# Tuning a nanobody against a HAD family phosphatase

The target is a HAD family phosphatase from an Acidobacteriota bacterium, possibly just one domain of it.

Target sequence: MPLSGVVFDFDGVLADSEPLHLRAFQQALAPCHITLAANDYYERYLGFDDVGVFRAVARDGRWELTEATLAELVTVKGKRFDELAKQGAALFPGAADAVRRIAGWVPVAIASGALRAEIETLLSTTGLRRHFKTVVASGDTPRSKPSPDPYARAVDLLRPFTATAGLDPDGCFVAIEDSNWGIESALAAGLRCIGIAHTYPAETLRDAHLVLPSIDRLDIEQARQACEDP

Starting nanobody, numbered sequentially along the chain: QVQLQESGGGLVQAGGSLRLSCTYSGQTDDILKFGWFRQAPGKERETVATIYAISGYTQYADAVKGRFTISRDNAKDTVYLEMNSLKPEDTAVYYCASRGWSWPPGGFNNWGQGTQVTVSS

All structures and binding effects here are computed rather than measured, so they may be mistaken.

## Round 1: L32->R, I54->V, Y57->K

The binder's L32 rests against target E184, I54 grazes target P148 and A188, and Y57 lies on target L187 and H209, hydrogen bonding to the histidine. The triple variant's predicted grip on the target is far looser than before.

No reliable pose emerges. Trading two largely nonpolar side chains for flexible, charged ones may spoil the fit, but the three effects can't be separated.

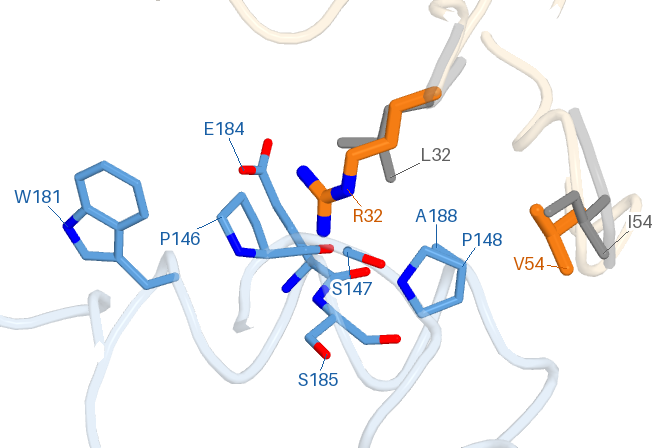
L32->R and I54->V laid onto the earlier pose near target P148, E184 and A188, with old side chains gray, new ones orange and target residues blue. Each close-up shows one of several predicted models, with close polar atoms joined by dashes; the text counts only contacts that most of the models share.

## Round 2: K33->Y, Y52->E, P104->Y

Binder K33 forms a salt bridge with target E184, Y52 sits against target L187 and A188, and P104 has no lasting contact. These substitutions, applied to the starting design, yield a much looser predicted binder.

The complex can't be placed with confidence. Removing a positive charge and adding a negative one near the target's glutamate is a plausible cause.

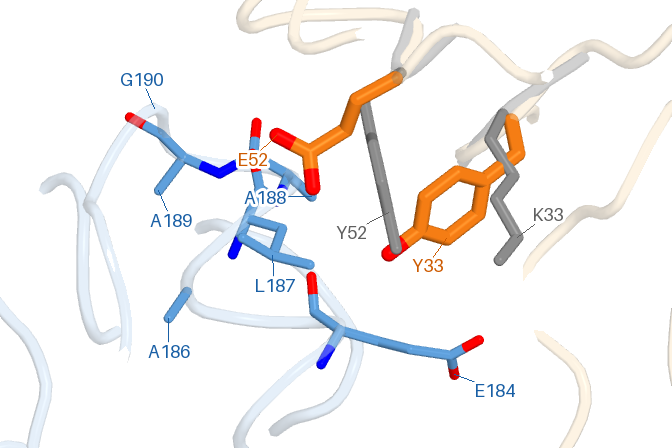
Y52->E and K33->Y laid onto the earlier pose beside target E184, L187 and A188.

## Round 3: Y57->G

This substitution strips away the binder ring that meets target L187 and H209. In terms of predicted binding, Y57->G is a step backward from the running best.

G57 keeps no steady hold on the target. Tyrosine probably earns its place by offering both a broad surface for the leucine and a hydrogen bond for the histidine.

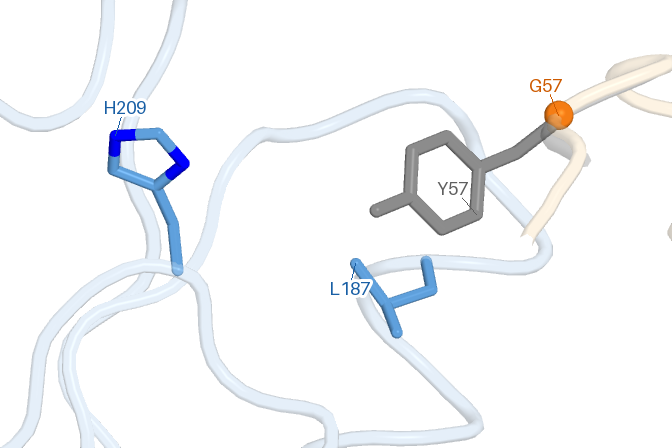
Y57->G beside target L187 and H209.

## Round 4: L32->I

Binder L32, which leans on target E184, becomes its isomer. The predictions say L32->I is likely a major setback.

The variant has no dependable pose. Isoleucine is about as hydrophobic as leucine but branches closer to the backbone, which suggests that shape matters here.

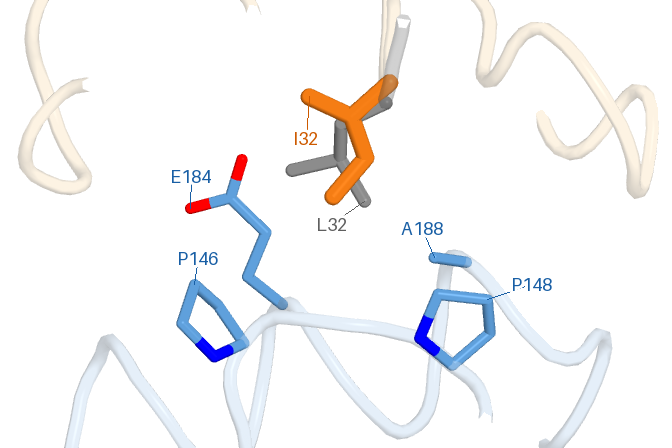
L32->I among target P146, P148, E184 and A188.

## Round 5: I54->R, W103->Y, P104->N

Binder I54 only brushes target P148 and A188, while W103 and P104 in CDR3 make no persistent contact. For this variant, the predicted binding affinity declines sharply.

No convincing pose is found, and such sparse original contacts don't explain why. A long arginine might crowd the target, or CDR3 might change shape without its proline.

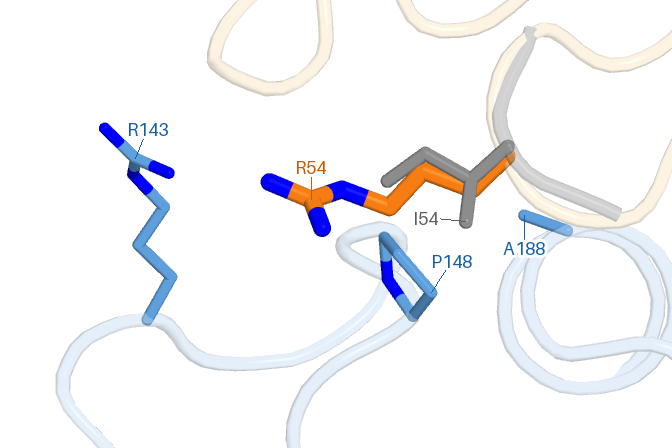
I54->R laid onto the earlier pose near target R143, P148 and A188.

## Round 6: I54->Y

Binder position 54, lightly touching target P148 and A188, now changes alone. It seems from the modelling that I54->Y, placed in the running best, is highly unfavorable to binding.

The pose is uncertain, but one reading is that there is too little room for an aromatic ring. A light contact need not mean an empty pocket.

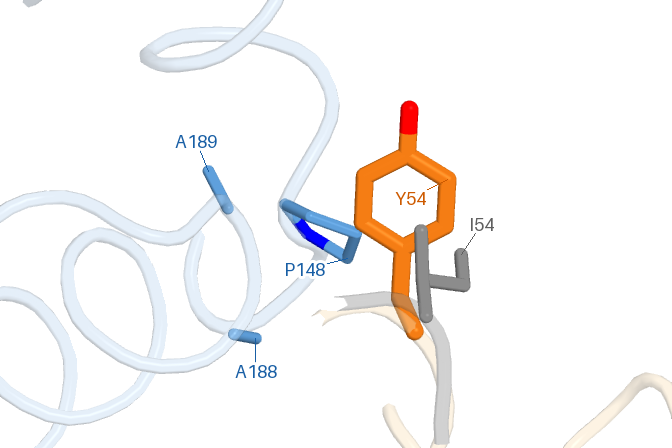
I54->Y near target P148, A188 and A189.

## Round 7: W103->I

Binder W103 sits in CDR3 without any regular contact with the target. The W103->I variant's predicted grip is far tighter than before, and it replaces the starting design as the running best.

I103 just reaches target F48 and P146, and binder P105 gains a contact with target E184. These additions seem small for so large an effect. Perhaps shedding the bulky tryptophan lets the whole loop settle against the target.

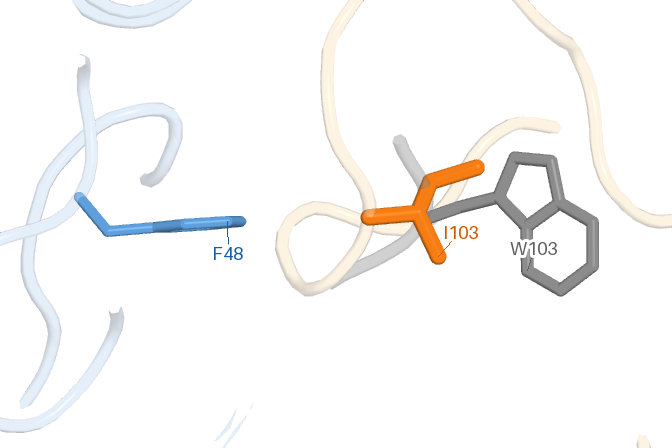
W103->I beside target F48.

## Round 8: S55->Q

Binder S55 nestles against target A188 and hydrogen bonds to the backbone of both L187 and A188. S55->Q, applied to this binder, yields a far looser binder of the target in the predictions.

No trustworthy pose remains. Serine is short enough to bond while CDR2 lies close to the end of the target helix, and a longer side chain probably can't keep that spacing.

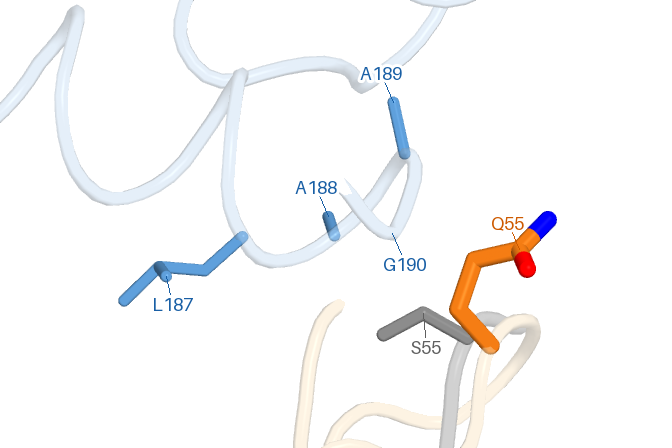
S55->Q next to target L187, A188, A189 and G190.

## Round 9: G100->S, S102->H, G107->E

In the binder's CDR3, neither glycine has a stable contact, and S102 skims target F48 and R59. In terms of predicted binding, the trio is an improvement over the running best, and all three substitutions carry forward.

E107 forms a salt bridge with target R44, the backbone of H102 hydrogen bonds to target R59, and S100 still makes no steady contact. The new charge pair is an appealing explanation, and replacing glycines may stiffen the loop, but no single substitution can take the credit.

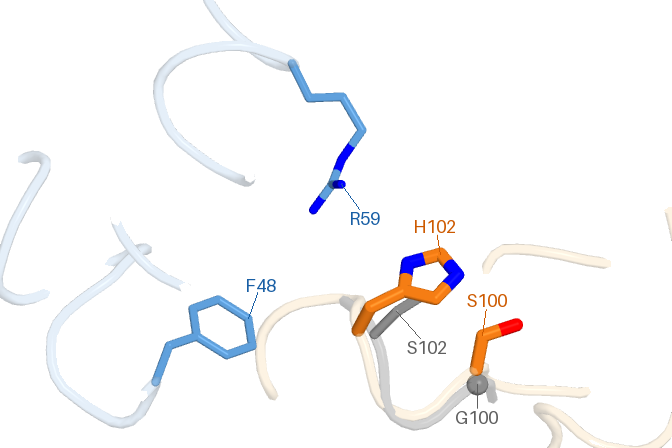
S102->H and G100->S, with target F48 and R59.

## Round 10: S55->N, W101->N, P104->R

Binder S55 bonds to the target backbone at L187 and A188, W101 lies against target R143 and S147, and P104 now meets target R44. By prediction, this combination is likely a severe setback.

The binding arrangement is unresolved. Each change has a possible cost: asparagine is larger than serine at 55, it offers much less surface than tryptophan at 101, and R104 may repel the target's arginine.

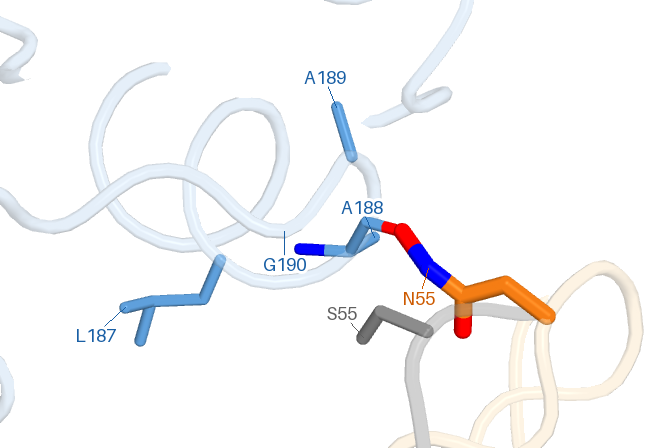
S55->N next to target L187, A188, A189 and G190.

## Round 11: L32->N, Y52->R, Y57->L

Binder L32 touches target P146 and E184, Y52 covers target E184, L187 and A188, and Y57 holds target L187 and H209. For this variant, the computed affinity falls steeply.

No credible pose appears. Leucine can't supply Y57's hydrogen bond, and the other two changes make a packing surface more polar, so the losses may add up.

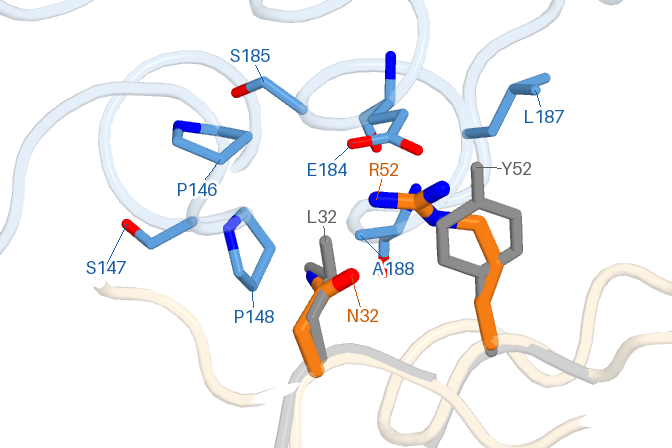
Y52->R and L32->N laid onto the earlier pose near target P146, E184, L187 and A188.

## Round 12: L32->F, Y57->W, P105->V

Binder L32 meets target P146 and E184, Y57 meets target L187 and H209, and P105 tucks against target N180, W181 and E184. It seems that these substitutions, placed in the running best, are strongly unfavorable to predicted binding.

The variant finds no well-defined pose. All three replacements are hydrophobic, so greasiness alone appears insufficient. The larger rings may not fit, or CDR3 may need proline's rigidity.

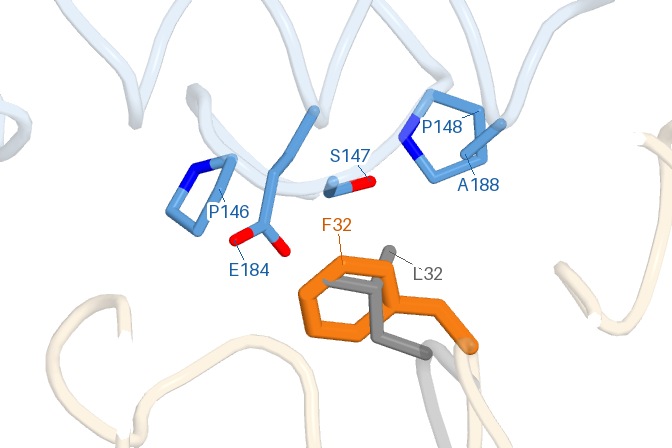
L32->F among target P146, P148, E184 and A188.

## Round 13: I54->S

Binder I54 makes glancing contact with target R143, P148 and A188. The I54->S variant's modelled grip is tighter than before, and it becomes the running best.

S54 still brushes target P148 and A188, while binder S55 loses one hydrogen bond to the A188 backbone, so the contacts don't explain the gain. A small polar residue may relieve crowding, consistent with the loss seen for tyrosine. Valine and arginine appeared only alongside other changes, so their own effects are unknown.

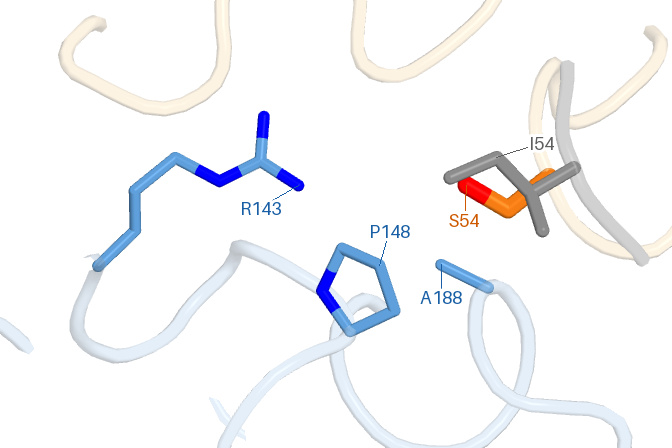
I54->S near target R143, P148 and A188.

## Round 14: L32->N, R99->H, W101->H

Binder L32 sits on target P146 and E184, R99 forms a salt bridge with that glutamate, and W101 rests on target R143 and S147. Together, these substitutions yield a much looser predicted binder, and the running best stands.

There is no reliable pose to inspect. Histidine is shorter than arginine and mostly neutral, so it probably forfeits the salt bridge, while the other two changes shrink packing surfaces.

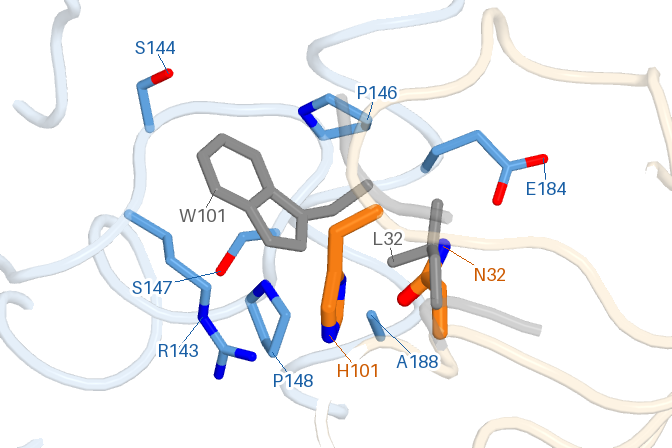
W101->H and L32->N near target R143, P146, S147 and E184.

## The best design

The best design carries I54->S, G100->S, S102->H, W103->I and G107->E. It has a confidently modelled interface and is predicted to bind far better than the start.

Final sequence: QVQLQESGGGLVQAGGSLRLSCTYSGQTDDILKFGWFRQAPGKERETVATIYASSGYTQYADAVKGRFTISRDNAKDTVYLEMNSLKPEDTAVYYCASRSWHIPPGEFNNWGQGTQVTVSS

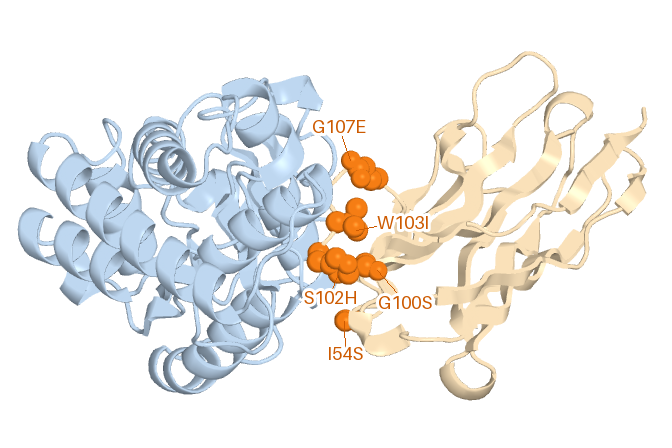
The final complex, with the target pale blue, the binder pale orange and side chains that differ from the start as orange spheres.

## What this target wants

The predictions favor a binder built around the target helix bearing E184, L187 and A188. Binder K33 and R99 supply positive charge to E184, while L32, Y52 and P105 pack around it. A short serine at binder 55 bonds to the target backbone, and tyrosine at 57 serves both L187 and H209.

Around that core, binder W101 covers target R143 and S147, and P104 and the acidic E107 meet target R44. Binder Q59 hydrogen bonds to target D207, and the backbone of binder D29 to target R143.

The predicted gains come from positions that began with little or no contact, including smaller side chains at binder 54 and 103. The predictions argue against a bulky ring at 54, a longer side chain at 55, removing the ring at 57, and even a conservative swap of L32. They also favor leaving binder K33, Y52, R99, W101, P104 and P105 alone, though those were only ever changed in combination.